# Sequence changes in a minibinder against a chemosensory protein

The target is a chemosensory protein from Neoptera.

Target sequence: MKSLLILCLVIAAVWARPETYDTRYDDFDAETLVENVRLLKAYGHCFLGTGPCTPEGSDFKKTIPDALRTGCGKCTAKQRHLIRVVVQGFRSKTPDLWQQLVKKEDPNGQYKEIFTRFLNGSD

Starting binder sequence: SRRERVRQTMRRLKKALQHAPSKEEGRRILAEAQRVLRENPGHVDEKSRKILTAMEQDVYLMQ

The two are predicted to dock like this:
């Protein structure tokens, strides 16, 4: 009985691993997106709630608060790459939109350190 | 090669779309990009398909 209980706890712990975000969009072409400044701005307005979203953009928008708070803690390797490319695009090509996004999602800078560490990571 | 010319044409149309003054002009440019890929079966690489997808999103989101 004790051995079965211990095995059940180990199995539950394995199955309780942090899940990743939906991988449906892992092959999204972030590089092509950021090459088009109008498209990048449109995605920025989607995330701000000041413009329409594609279906992909709506799904990405839903994950932004948790990804910010956790430093992309639930991201796959592909999703980490996508987010870094898009954020770099906002910061370099549309810095005013980037500042608005930060103000909307982290007005008090509470997650600045954890998210900056994620952005600067090599994985 | 034909594949390379298709890709270069798609890049040209992507640039033209970035400067389109209206959604109606954007739709015309997108339609041309779609025609280029449709008329060159077997000569469409992954980059050309990704360019078309981004152009479709761009036109969808235009005001």
């Amino acid at each position: 009985m004790k051995s079965l209980l211990i095995l059940c706890l180990v199995i539950a712990a394995v199955w309780a691993r942090p899940e990743t975000y939906d991988t449906r969009y892992d092959d999204f072409d972030a590089e092509t997106l950021v090459e088009n400044v109008r498209l990048l701005k449109a995605y920025g307005h989607c995330f701000l709630g000041t413009g329409p979203c594609t279906p992909e953009g709506s799904d990405f928008k839903k994950t932004i608060p948790d990804a910010l708070r956790t430093g992309c803690g639930k991201c796959t390797a592909k999703q980490r790459h996508l987010i870094r490319v898009v954020v770099q695009g906002f910061r370099s090509k549309t810095p005013d939109l980037w500042q608005q996004l930060v103000k909307k999602e982290d007005p008090n800078g509470q997650y600045k350190e954890i998210f900056t560490r994620f952005l600067n990571g090599s994985d | 090669s034909r594949r390379e010319r298709v890709r270069q044409t798609m890049r040209r149309l992507k640039k033209a779309l970035q400067h389109a003054p209206s959604k109606e002009e954007g739709r015309r440019i997108l339609a041309e990009a779609q025609r280029v890929l449709r008329e060159n079966p077997g000569h469409v690489d992954e980059k050309s398909r990704k360019i078309l997808t981004a152009m479709e999103q761009d036109v969808y989101l235009m005001q």

All structures and binding effects described here are computed predictions rather than measurements.

## 1. K50I

In the starting binder, the first working design, K50 of helix 3 rests against target D29. Introducing K50I lowers the predicted affinity. The mutant cannot be placed reliably on the target, but losing a positive charge beside an aspartate is a plausible cost.

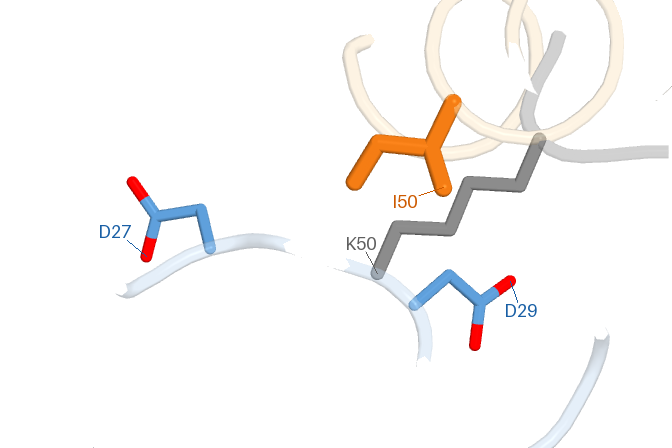
K50I near target D27 and D29, with the old side chain gray, the new one orange and target residues blue. Throughout, dashed lines are the polar contacts of just the one model drawn; the description keeps to bonds found in a majority of the models.

## 2. L17A+A20I

Binder L17, in helix 1, makes a backbone hydrogen bond to target R38, which loop residue A20 only grazes. Following L17A+A20I, the target is expected to be bound less well than by the working design. No dependable arrangement emerges. Either change might disturb how the end of the helix meets R38.

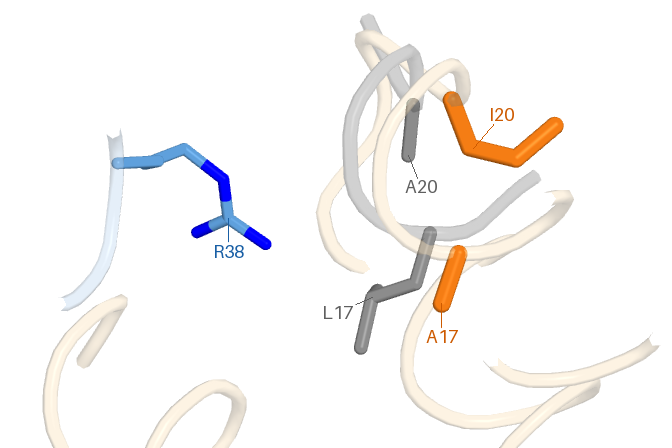
L17A+A20I beside target R38.

## 3. Q18E

Binder Q18, in helix 1, lies against target N36 and makes a backbone hydrogen bond to R38. The Q18E mutant's affinity is estimated to be far higher than that of the working design, and the change is kept. E18 retains both contacts, while binder A54 now meets target T32. The contacts alone hardly explain so large a gain; attraction between the new negative charge and R38 may contribute.

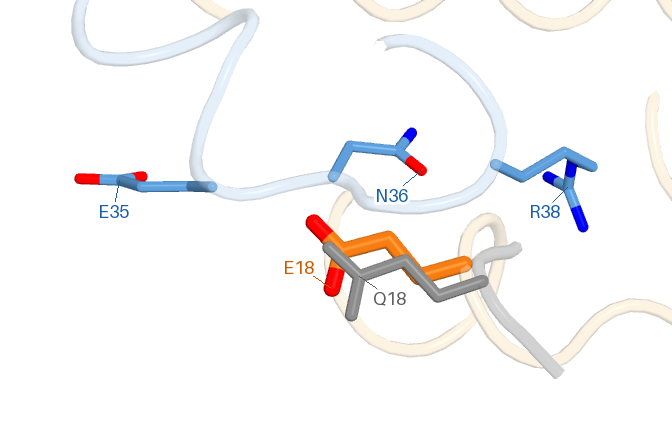
Q18E with target E35, N36 and R38.

## 4. M62Q

M62Q alters a binder loop residue that leans on target R38. Predicted binding worsens greatly. The model finds no convincing placement, suggesting that polar glutamine substitutes poorly for methionine against the hydrocarbon part of the arginine.

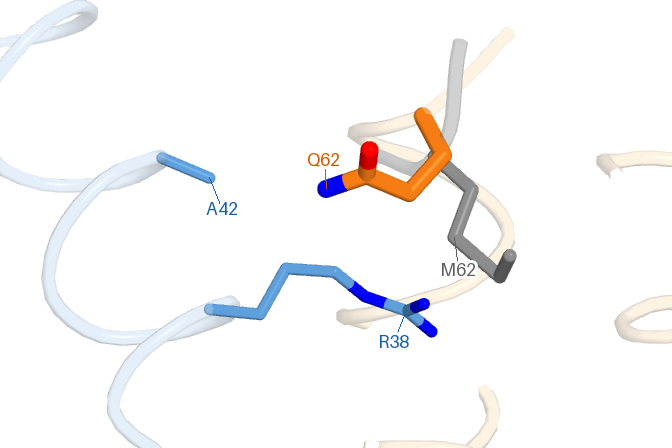
M62Q with target R38 and A42.

## 5. D58L+L61M

In binder helix 3, D58 hydrogen-bonds to target N36 and forms a salt bridge with R38, while L61 covers target A42, Y43, P52, C53 and T54. If D58L+L61M is tested, it should come out ahead of the working design, so both changes are carried forward.

L58 packs against target R38 and L39, and M61 covers the same patch as the leucine did. Binder A20 gains a backbone hydrogen bond to R38, and binder Y60 reaches C53. Binder K47 trades its bonds to target D29 and T32 for a salt bridge with E35, and binder A54 leaves T32. Nonpolar packing may more than repay the lost polar bonds of D58, although neither change can be credited alone.

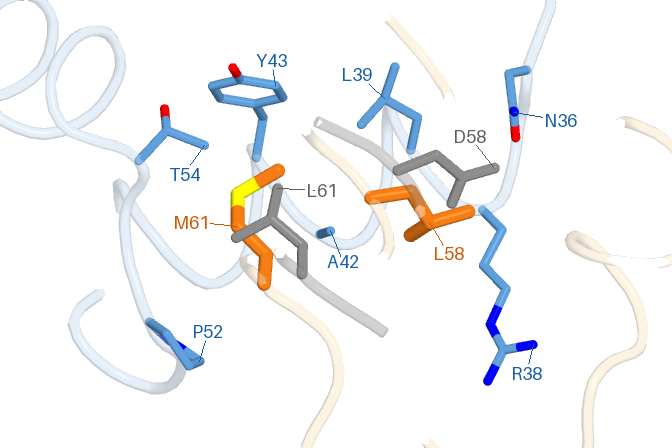
D58L+L61M with target N36, R38, L39, A42, Y43, P52 and T54.

## 6. K47Y

Binder K47, in helix 3, now pairs with target E35. Introducing K47Y leaves predicted affinity about the same, and the working design keeps lysine. The tyrosine makes no lasting target contact, so the salt bridge appears to be worth little, as is common for ion pairs exposed to water.

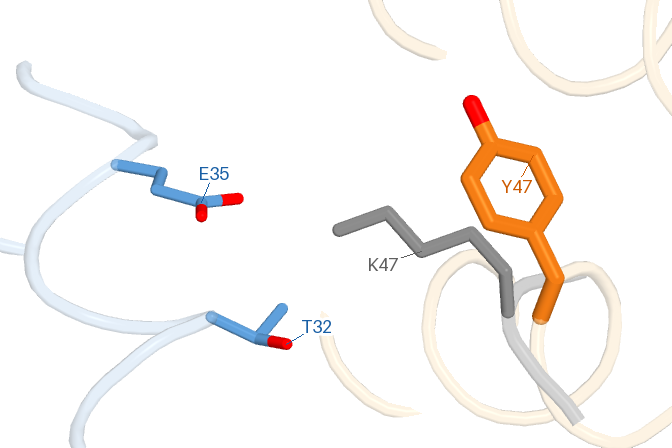
K47Y with target T32 and E35.

## 7. Q57F

Binder Q57, in helix 3, hydrogen-bonds to target Y43 and touches F28 and T54. Following Q57F, the target is predicted to be bound far worse than by the working design. The mutant has no trustworthy bound structure. Phenylalanine cannot supply the hydrogen bond, and its ring may also crowd the site.

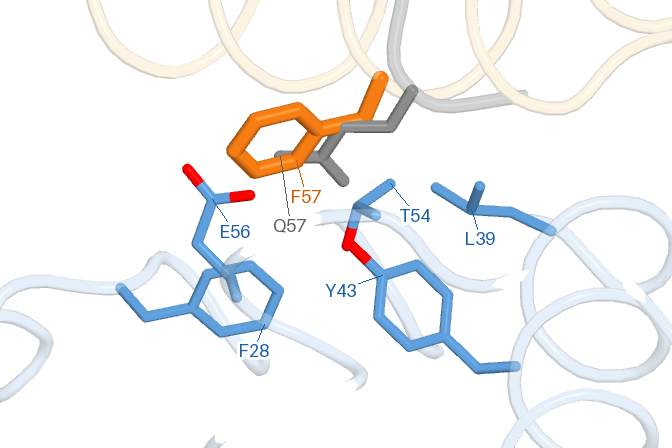
Q57F with target F28, L39, Y43, T54 and E56.

## 8. L17V

Binder L17 engages target R38 through a backbone hydrogen bond. The L17V mutant's affinity is estimated to be lower than that of the working design. V17 loses the bond and only brushes R38. Valine, branched close to the main chain, suits helices less well than leucine and may shift the backbone.

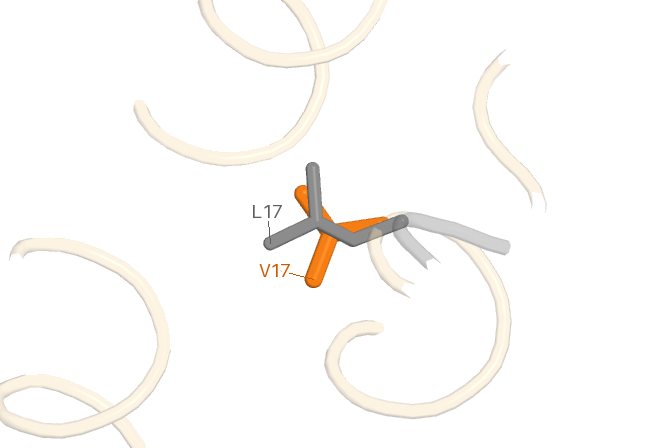
L17V, with no target residue near enough to be drawn.

## 9. K14F

K14F replaces a helix 1 lysine that initially pairs with target E35 but by now only skims E35 and N36. Computed binding improves greatly, and this mutant becomes the working design. F14 lies against target T32, N36 and L39 and makes a backbone hydrogen bond to N36. Binder E18 gives up its backbone bond to R38, instead bonding to the backbone of target V37 and packing against V37 and R38. The ring probably buries surface that lysine leaves open, seating helix 1 more closely.

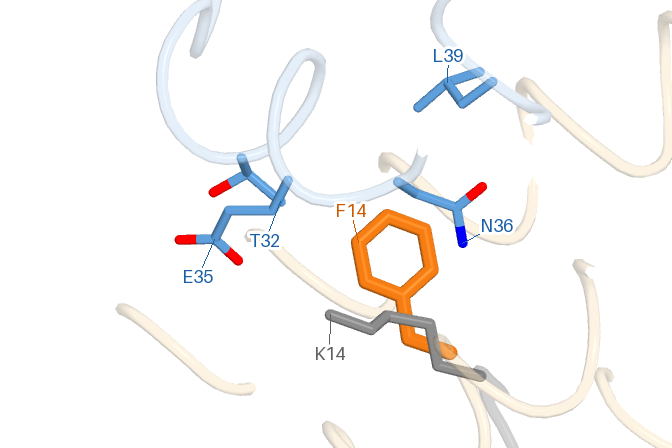
K14F with target T32, E35, N36 and L39.

## 10. Y60V

Binder Y60, in helix 3, rests on target C53 and T54. If Y60V is tested, it should come out level with the working design, which stays unchanged. V60 scarcely reaches T54, implying that the ring's contacts add little.

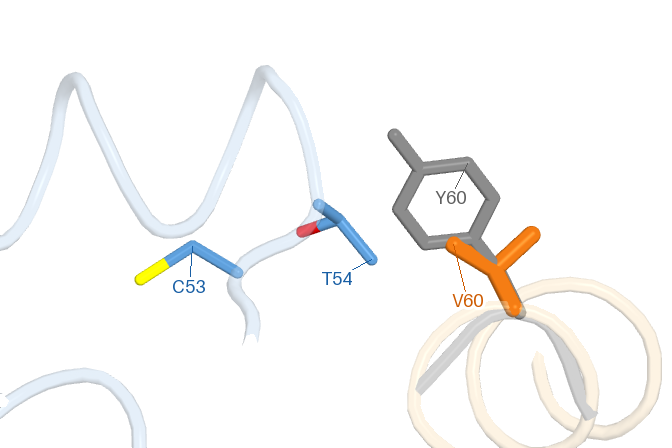
Y60V with target C53 and T54.

## 11. Y60E

Y60E places a charge where binder Y60 meets target C53 and T54. Introducing it roughly preserves predicted affinity, and tyrosine is retained. E60 still contacts T54, and the position seems tolerant of quite different chemistries.

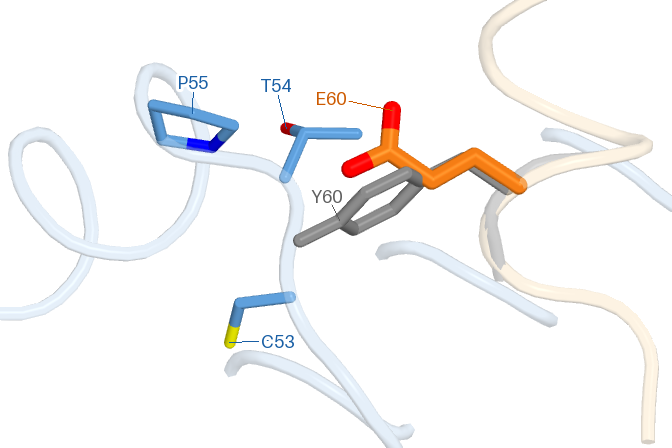
Y60E with target C53, T54 and P55.

## 12. L58F+Y60F

Binder L58 sits against target R38 and L39, and binder Y60 against C53 and T54. Following L58F+Y60F, the target is expected to be bound far more weakly than by the working design.

F58 keeps the same partners, and F60 keeps T54. Elsewhere, binder L17 loses its bond to R38, E18 reverts from the V37 bond to a backbone bond with R38, and M61 loses C53. Since position 60 accepts other changes, excess bulk at 58 is the likelier cause, though no mutant isolates it.

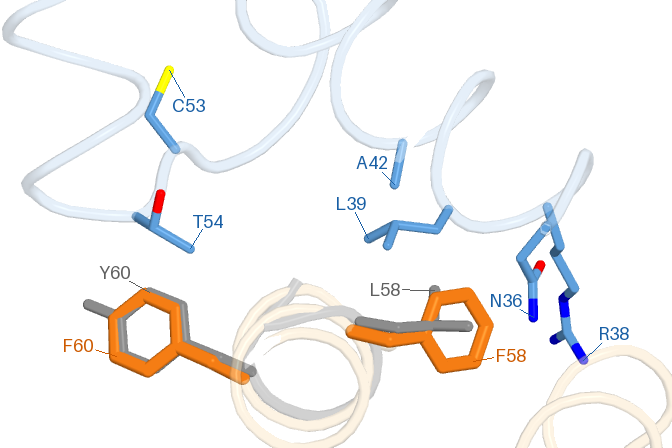
L58F+Y60F with target N36, R38, L39, A42, C53 and T54.

## 13. Q63V

The binder's terminal residue, Q63, touches target P52. The Q63V mutant's estimated affinity is close to that of the working design, and the change is not adopted. Valine also touches P52, so this contact apparently does not need an amide.

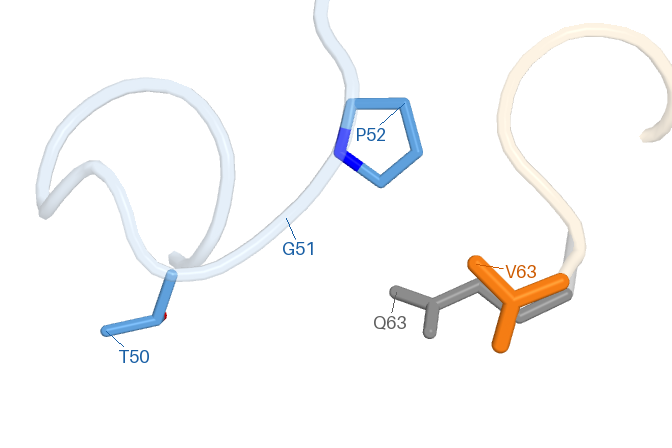
Q63V with target T50, G51 and P52.

## 14. K50R

K50R exchanges the binder lysine lying against target D29 for arginine. Modelled binding holds steady, and K50 remains. R50 adds a salt bridge to D29 without evident benefit. Taken with K50I, this suggests that either long, positive side chain serves here.

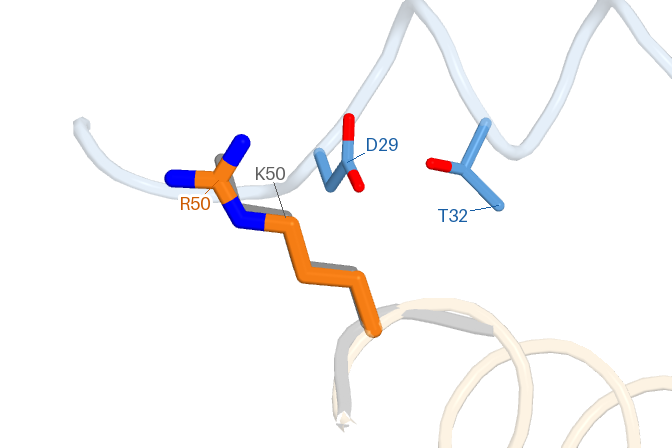
K50R with target D29 and T32.

## 15. I51M

Binder I51, in helix 3, makes only glancing contact with target T32. If tested, I51M should finish about even with the working design, which keeps isoleucine. Methionine is just as marginal a partner for T32, which probably explains the lack of effect.

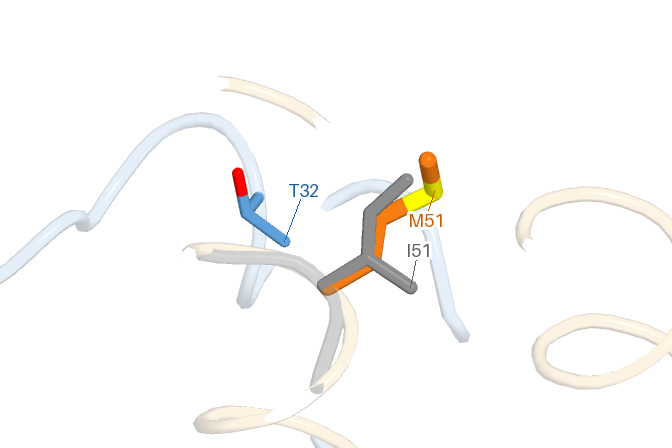
I51M beside target T32.

## 16. A20V+K47L

Binder A20 makes a backbone hydrogen bond to target R38, while binder K47 now bonds to T32 as well as pairing with E35. Introducing A20V+K47L leaves predicted affinity much as it is, and neither change is kept. V20 preserves the backbone bond, whereas L47 only grazes T32. Binder Q57 gains packing against Y43, while E18 loses its packing against V37 and Q63 leaves P52. As with K47Y, the lysine's polar contacts seem dispensable.

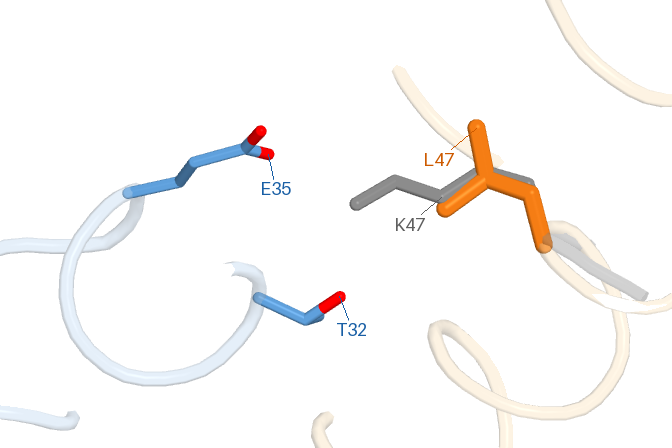
K47L with target T32 and E35.

## 17. L17Q+E18Y

Binder L17 bonds through the backbone to target R38, while binder E18 contacts N36, V37 and R38 and hydrogen-bonds to the V37 backbone. Following L17Q+E18Y, the target is predicted to be bound far worse than by the working design. Both new residues make backbone bonds to R38, and Y18 still lies against V37 and R38, but the N36 contact and V37 hydrogen bond disappear. Losing glutamate's charge and bond is a plausible cause, although L17Q may share responsibility.

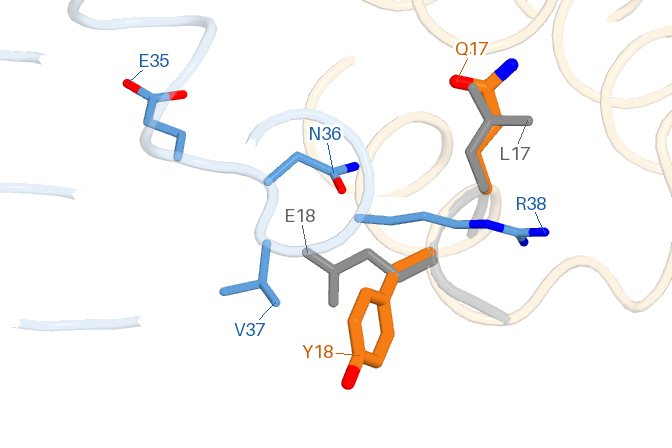
L17Q+E18Y with target E35, N36, V37 and R38.

## Final design and target preferences

The best design is mutant 9, carrying K14F+Q18E+D58L+L61M. It is predicted to bind far better than the starting binder, with a confidently modelled interface.

Final binder sequence: SRRERVRQTMRRLFKALEHAPSKEEGRRILAEAQRVLRENPGHVDEKSRKILTAMEQLVYMMQ

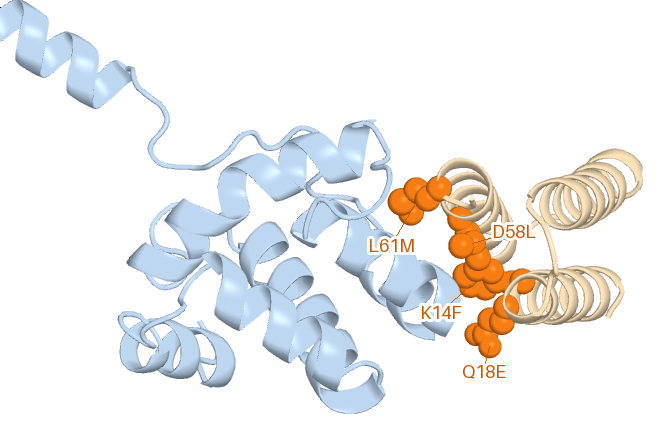
The final complex, with the target pale blue, the binder pale orange and side chains that differ from the start as orange spheres.

The predictions favor a binder that engages target N36 to L39 from two helices. On helix 1, they favor an aromatic ring at 14, glutamate at 18 beside target V37 and R38, and leucine at 17, which like position 20 makes a backbone bond to R38. On and just after helix 3, they favor leucine at 58 and methionine at 62 against R38, a flexible nonpolar residue such as methionine at 61 over target A42, Y43 and P52 to T54, and glutamine at 57 to bond with Y43. A positive side chain at 50 suits target D29.

Binder positions 47, 51, 60 and 63 tolerate the changes tried, as does 20 in A20V+K47L, but offer no predicted gain. The predictions disfavor phenylalanine at 57, glutamine at 62, valine at 17 and isoleucine at 50, along with the pairs L17A+A20I, L58F+Y60F and L17Q+E18Y.